# Fitting an Antibody Fv to a Sensor Histidine Kinase: A Worked Example

The target is a sensor histidine kinase from *Clostridioides difficile*, possibly a single domain of it: IIRNNCYLLKDNVTMEEVNDCVKSIESNVDRASNIITNLLNFARISDDNLEHINIKNFIENIVKLQYKMLQLKNVEIKIDSEHNLICYINGESLKHVFINLISNSIDAIHQDGKIIIYCYEKNHCLFIDFKDNGEGIKEDVLKDIFNPFYTTKPIGEGTGLGLYITYNEIKKNNGDISVESKLGVGTCFHIKIPLNKEVTI

The starting binder is an antibody Fv, with a heavy and a light chain: VH: QVQLVESGGGVVQPGRSLRLSCAASGFTFSDYPMHWVRQTPDRGLEWVAIIQANSSKAFYADSVKGRFTISRDNYKNTLYLQMNSLRAEDTAVYFCARPGDGPFPTWDFAYWGQGTLVTVSS VL: DIQMTQSPSTLSASVGDRVTITCRASQSIDTNLAWYQQKPGKAPKLLIYKTSNLHTGVPSRFSGSGSGTEFTLTISGLQPDDFVTYYCLQDYDEGTFGQGTKVEIK

Every structure here is computed, and so is every outcome: the changes in binding are predictions, not measurements.

1. The first candidate carries heavy F104M/P105F and light D30I/Y92F, counting residues sequentially along each chain. In the starting design, heavy F104 lies against target E180, and its neighbor P105 touches E180, S181, G186, T187 and C188. Light Y92 rests on target E139, while light D30 sits near that same acid, like charge facing like. If these four mutations are engineered into this binder, the target is predicted to find it a much looser partner. The starting design therefore remains the working design. The model places the new side chains without confidence, so no replacement contacts can be read. Removing the D30 charge should ease repulsion, so the cause probably lies among the other three, though nothing here separates them.

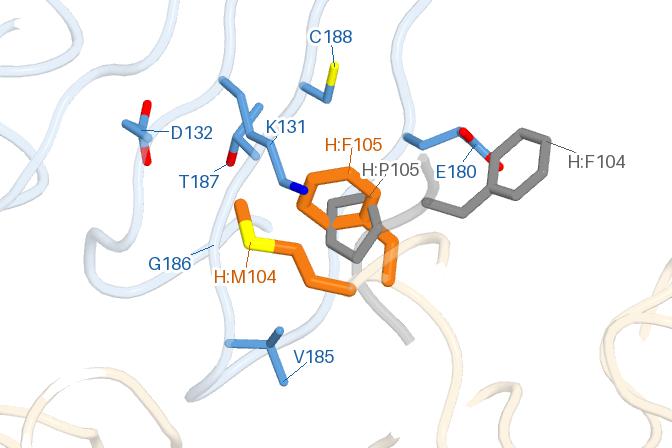
Heavy P105F and F104M near target residues K131, E180, V185, G186, T187 and C188, with the old side chains in gray, the new ones in orange and the target's residues in blue. Throughout, dashed lines are the polar contacts of just the one model drawn; the discussion ignores those that don't recur across predictions.

2. The next candidate combines heavy A53V/F104I/P105V with light Y92D. Heavy A53 makes only slight contact with target N133 and G184; the other three positions hold the F104, P105 and Y92 contacts already described. The A53V/F104I/P105V/Y92D variant is thought to leave this binder far less able to bind the target, and the working design stands. Again the interface is not modelled confidently enough to list new contacts. One plausible factor is light Y92D, which would put a negative charge where the tyrosine met the acidic E139, but the mutations were made together and the blame cannot be assigned.

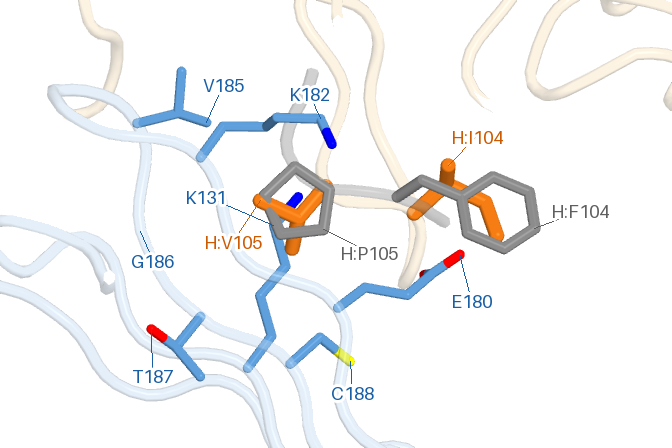
Heavy P105V and F104I, with target residues K131, E180, K182, V185, G186, T187 and C188.

3. Here the mutations are heavy D31Y/P105I and light Y92N. Heavy D31 forms a salt bridge with target K114, and its backbone hydrogen-bonds to N133. P105 and light Y92 have the contacts given above. With D31Y/P105I/Y92N, the overall complex is predicted to be more loosely bound, so the working design is kept. This time the new contacts can be read. Heavy Y31 touches target E76, G113 and K114 and keeps the backbone bond to N133, but the salt bridge is gone. Heavy I105 touches more of the target than the proline did, adding K131, K182 and V185. Light N92 leaves E139 and only grazes K182, and light N32 loses its hydrogen bond to K182. The likely reason is that extra contact at 105 does not repay the polar and charged contacts lost elsewhere.

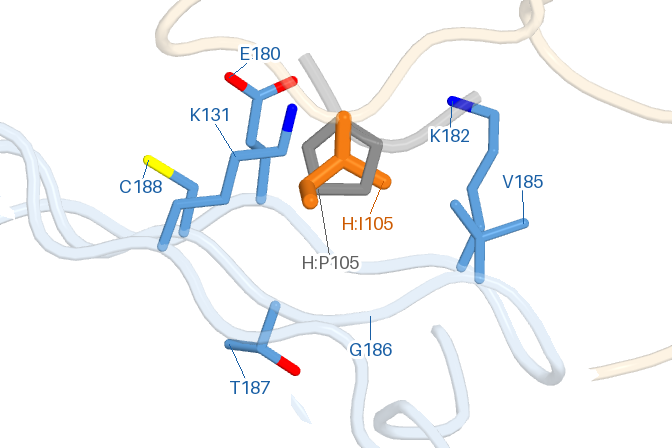
Heavy P105I beside target residues K131, E180, K182, V185, G186, T187 and C188.

4. This candidate joins heavy Q52Y/P105L to light D91E/Y92W. Heavy Q52 lies against target G134 and E135, and light D91 against K182; P105 and Y92 are as before. Seemingly, the predicted affinity of the Q52Y/P105L/D91E/Y92W variant for the target is far lower than that of the working design, which is retained. No dependable contacts emerge for the new residues. D91E preserves the negative charge facing K182, so charge loss cannot be the explanation there; the added bulk of tyrosine at 52 or tryptophan at 92 may fit poorly, but this is only an inference.

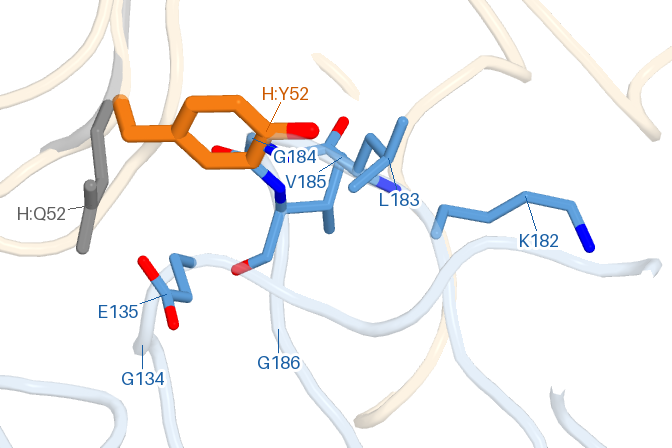
Heavy Q52Y, laid onto the earlier design's pose, with target residues G134, E135, K182, L183, G184, V185 and G186.

5. Now come heavy F59S and light N32A/K50L. Heavy F59 covers target L183. Light N32 hydrogen-bonds to K182, and light K50 forms a salt bridge with E180 while sitting close to the like-charged K182. Binding to the target is what is examined for the F59S/N32A/K50L variant, and the predicted result is a large loss relative to the working design, which is unchanged. The new side chains have no reliable placement. Each mutation removes the chemistry behind a contact, whether hydrophobic surface, a hydrogen-bonding group or a positive charge, and the combined loss is a reasonable explanation.

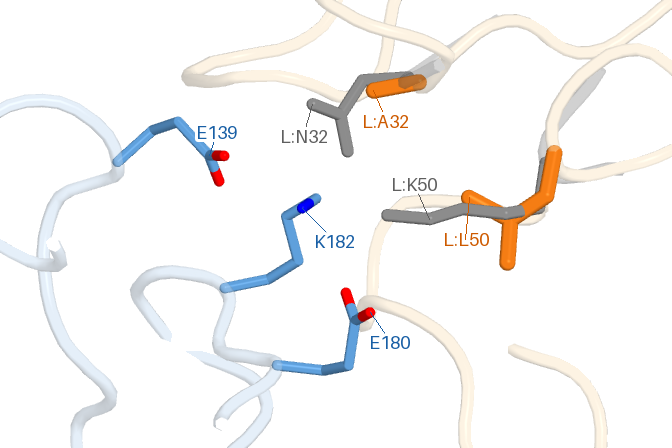
Light K50L and N32A, laid onto the earlier design's pose, with target residues E139, E180 and K182.

6. Three heavy-chain mutations follow: D31Y/Q52N/W107Q. D31 bridges to target K114, Q52 touches G134 and E135, and W107 lies on K182 while its side chain hydrogen-bonds to the backbone of L183. If D31Y/Q52N/W107Q is engineered into this binder, the target is expected to find it a far looser partner. The working design carries on as it was. The modelled interface is too uncertain to show what the new residues do. Losing the negative charge opposite K114 probably hurts, as tyrosine cannot replace that salt bridge, but the share owed to each mutation is unknown.

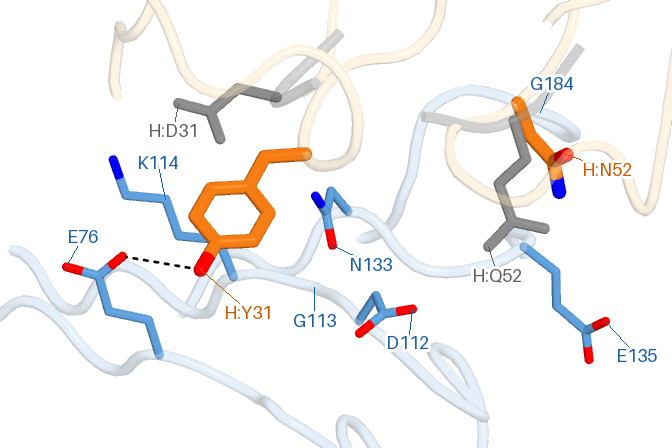
Heavy D31Y and Q52N, with target residues E76, D112, G113, K114, N133, E135 and G184.

7. This candidate has heavy N54G/P103E/D108A and light H55Q. The side chain of heavy N54 hydrogen-bonds to the backbone of target I109 and Q111 and also touches D112. Heavy P103 has only marginal contact with C188 and H190; heavy D108 and light H55 have no steady contact. The N54G/P103E/D108A/H55Q variant is thought to leave this binder much less able to bind the target, and it is set aside. No trustworthy new contacts are available. Glycine has no side chain with which to replace the asparagine's hydrogen bonds, which may contribute, though the other three changes cannot be excluded.

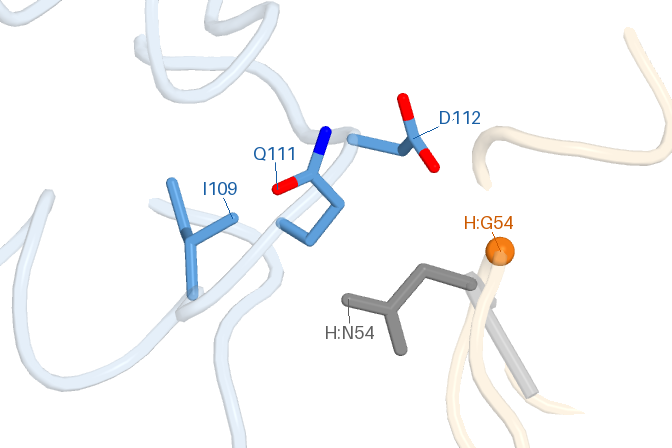
Heavy N54G, laid onto the earlier design's pose, with target residues I109, Q111 and D112.

8. Next are heavy Q52R/W107P/D108S and light T51A. Q52 and W107 have the contacts already given, while heavy D108 and light T51 touch nothing steadily. With Q52R/W107P/D108S/T51A, the overall complex is predicted to be more tightly bound. All four mutations are carried forward into the working design. The side chain of heavy R52 now hydrogen-bonds to the backbone of target I109 and N133 and touches G134, E135 and G184. Heavy S108 hydrogen-bonds to K182, P107 makes no steady contact, and heavy F104 extends to S181, V185 and C188. In exchange, N54 loses its bond to I109 and the D31 backbone loses its bond to N133. A likely reason is that arginine, longer and richer in hydrogen-bonding groups than glutamine, reaches more of the target's loops.

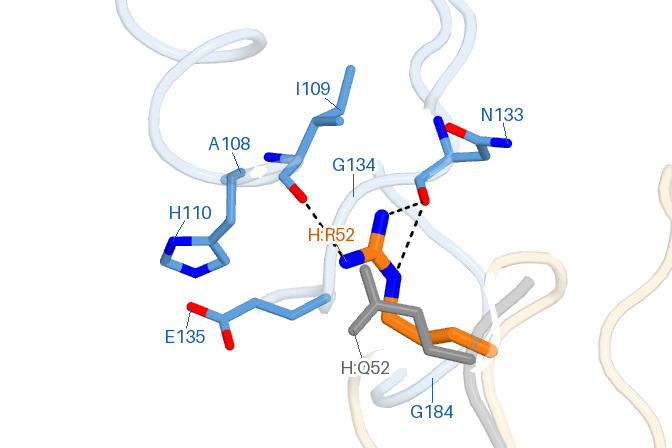
Heavy Q52R among target residues A108, I109, H110, N133, G134, E135 and G184.

9. The following candidate adds heavy S56G/A58G and light G95A. None of the three original residues has steady contact with the target. Seemingly, the predicted affinity of the S56G/A58G/G95A variant for the target is higher than that of the working design, so all three mutations are carried forward. The new residues also make no steady contact, and heavy N54 loses its remaining hydrogen bond, to the backbone of Q111. The contacts do not explain this gain.

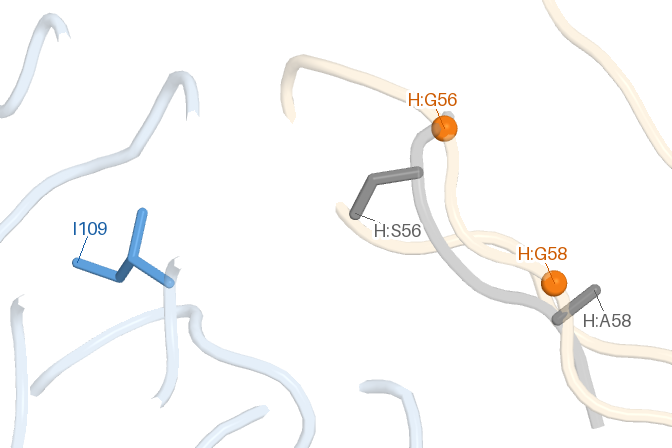
Heavy S56G and A58G, with target residue I109.

10. This candidate changes only the heavy chain: S30D/N54A/S55G/T106P. By now N54 makes only slight contact with target D112 and G113, S55 lightly meets D112, and S30 and T106 have no steady contact. Binding to the target is what is examined for the S30D/N54A/S55G/T106P variant, and the predicted result is a gain over the working design. All four mutations are kept. A54 rests on D112, while D30, G55 and P106 have no steady contact. Elsewhere, R52 adds a side-chain hydrogen bond to the backbone of D112, F104 reaches T187 and P105 reaches K182. The smaller alanine may let the loop sit closer to the target, though the credit cannot be divided among the four.

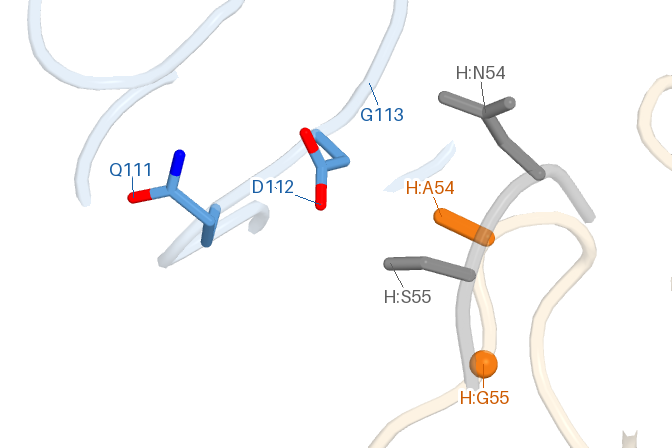
Heavy N54A and S55G beside target residues Q111, D112 and G113.

11. Four more heavy-chain mutations are tried together: D31F/G55S/G102P/P107L. D31 still holds its salt bridge with target K114; G55, G102 and P107 have no steady contact. If D31F/G55S/G102P/P107L is engineered into this binder, the target is predicted to find it a much looser partner, and the working design is unchanged. The new positions cannot be modelled with confidence. Phenylalanine has no charge to pair with K114, which probably matters, but the mutation is not tested alone.

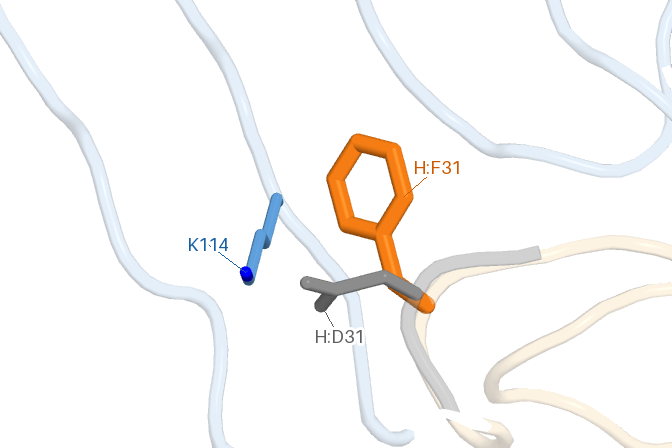
Heavy D31F, laid onto the earlier design's pose, with target residue K114.

12. Here the second heavy-chain loop takes R52Q/A53G/A54G/G55S. R52 hydrogen-bonds through its side chain to the backbone of target I109, D112 and N133 and touches G134, E135 and G184. A53 brushes N133, A54 rests on D112, and G55 has no steady contact. The R52Q/A53G/A54G/G55S variant is thought to leave this binder less able to bind the target, so the arginine version is kept. Q52 retains the bond to I109 and the contacts with G134, E135 and G184, but loses the bonds to D112 and N133. S55 gains a hydrogen bond to D112, while G54 barely meets that residue. The shorter, uncharged glutamine probably supports fewer hydrogen bonds than arginine, and the new serine bond seems not to compensate.

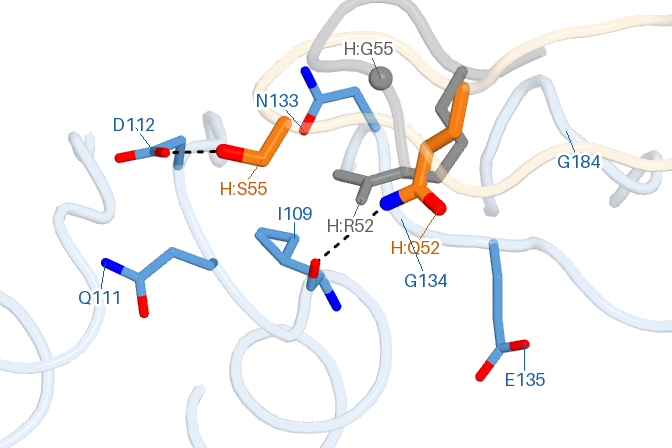
Heavy R52Q and G55S, with target residues I109, Q111, D112, N133, G134, E135 and G184.

13. This candidate pairs heavy R52N/K57Y/F59V with light D91Y. R52 is as just described, K57 forms a salt bridge with target E135, and F59 covers E135, L183 and G184. Light D91 forms a salt bridge with K182, and its backbone hydrogen-bonds to the same residue. With R52N/K57Y/F59V/D91Y, the overall complex is predicted to be far more loosely bound, and the working design remains. No new contacts can be read with confidence. Three charged side chains are replaced by uncharged ones, two of them from salt bridges, which is a likely but unseparated cause.

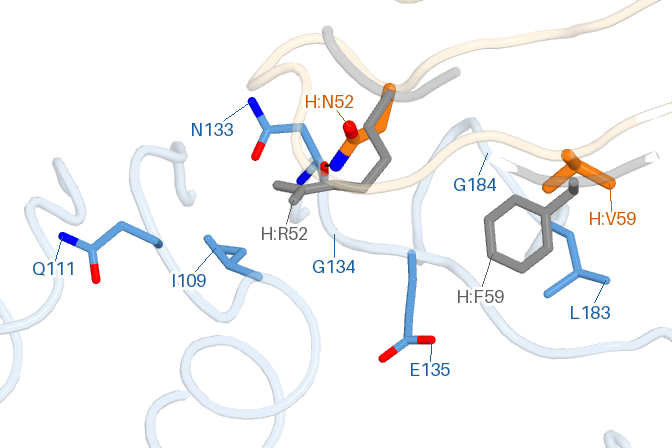
Heavy R52N and F59V, with target residues I109, Q111, N133, G134, E135, L183 and G184.

14. The mutations here are heavy A54N/F104R and light Y92H. A54 rests on target D112. F104 now covers K131, E180, S181, V185, G186, T187 and C188, and light Y92 both touches and hydrogen-bonds to E139. Seemingly, the predicted affinity of the A54N/F104R/Y92H variant for the target is far lower than that of the working design, which is kept. N54 hydrogen-bonds to the backbone of Q111 and D112, and H92 keeps both contacts with E139. R104, however, gives up the whole former patch for Y120 and H190. Exchanging a broad aromatic contact for a charged side chain is the likeliest reason, though F104R was not tested alone.

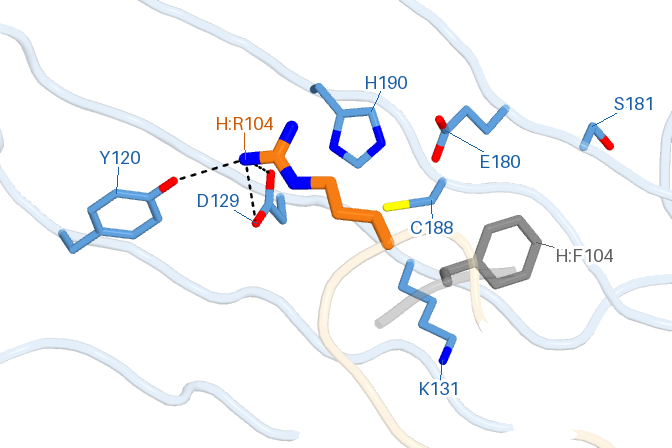
Heavy F104R, with target residues Y120, D129, K131, E180, S181, C188 and H190.

The best design overall is the one reached with S30D/N54A/S55G/T106P, which retains every mutation carried forward before it. It is predicted to bind far better than the starting design, and its modelled interface is confident: VH: QVQLVESGGGVVQPGRSLRLSCAASGFTFDDYPMHWVRQTPDRGLEWVAIIRAAGGKGFYADSVKGRFTISRDNYKNTLYLQMNSLRAEDTAVYFCARPGDGPFPPPSFAYWGQGTLVTVSS VL: DIQMTQSPSTLSASVGDRVTITCRASQSIDTNLAWYQQKPGKAPKLLIYKASNLHTGVPSRFSGSGSGTEFTLTISGLQPDDFVTYYCLQDYDEATFGQGTKVEIK

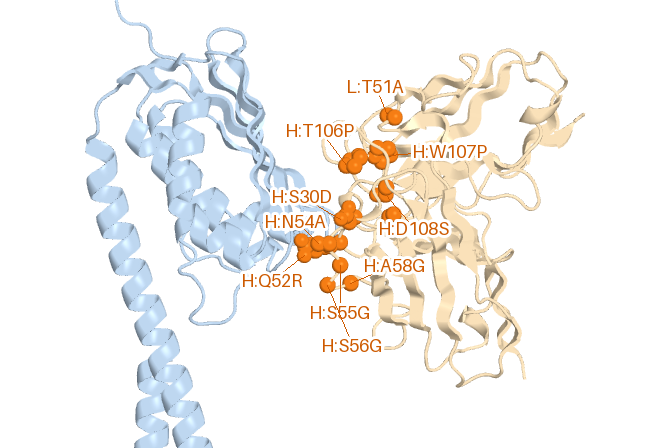
The whole final complex, with the target in pale blue, the binder in pale orange and the side chains that differ from the start as orange spheres.

What this target wants, as far as the predictions show, is a mix of charge pairing and hydrophobic cover. At heavy 52 they favor a long side chain able to form several hydrogen bonds: arginine accompanies a gain, while candidates with glutamine, asparagine or tyrosine there fall behind. At heavy 104 they favor phenylalanine, since methionine, isoleucine and arginine all appear in losing candidates, and heavy 59 likewise seems to want its aromatic ring rather than serine or valine. Heavy 105 is best left as proline; even isoleucine, with more contacts, came in a weaker candidate.

Charges appear to matter at the edges. The predictions favor an acid at heavy 31 facing K114, a lysine at heavy 57 facing E135, and aspartate at light 91 facing K182. Light 92 is best kept as tyrosine against E139. Heavy 54 tolerates alanine, and heavy 107 can lose its tryptophan to proline in the right company, so an original contact is not always essential. What to avoid is uncharged replacements at the salt bridges and small or charged ones in the hydrophobic patch. Most of these mutations were tested in groups, so each lesson is a lead to test singly, not a settled rule.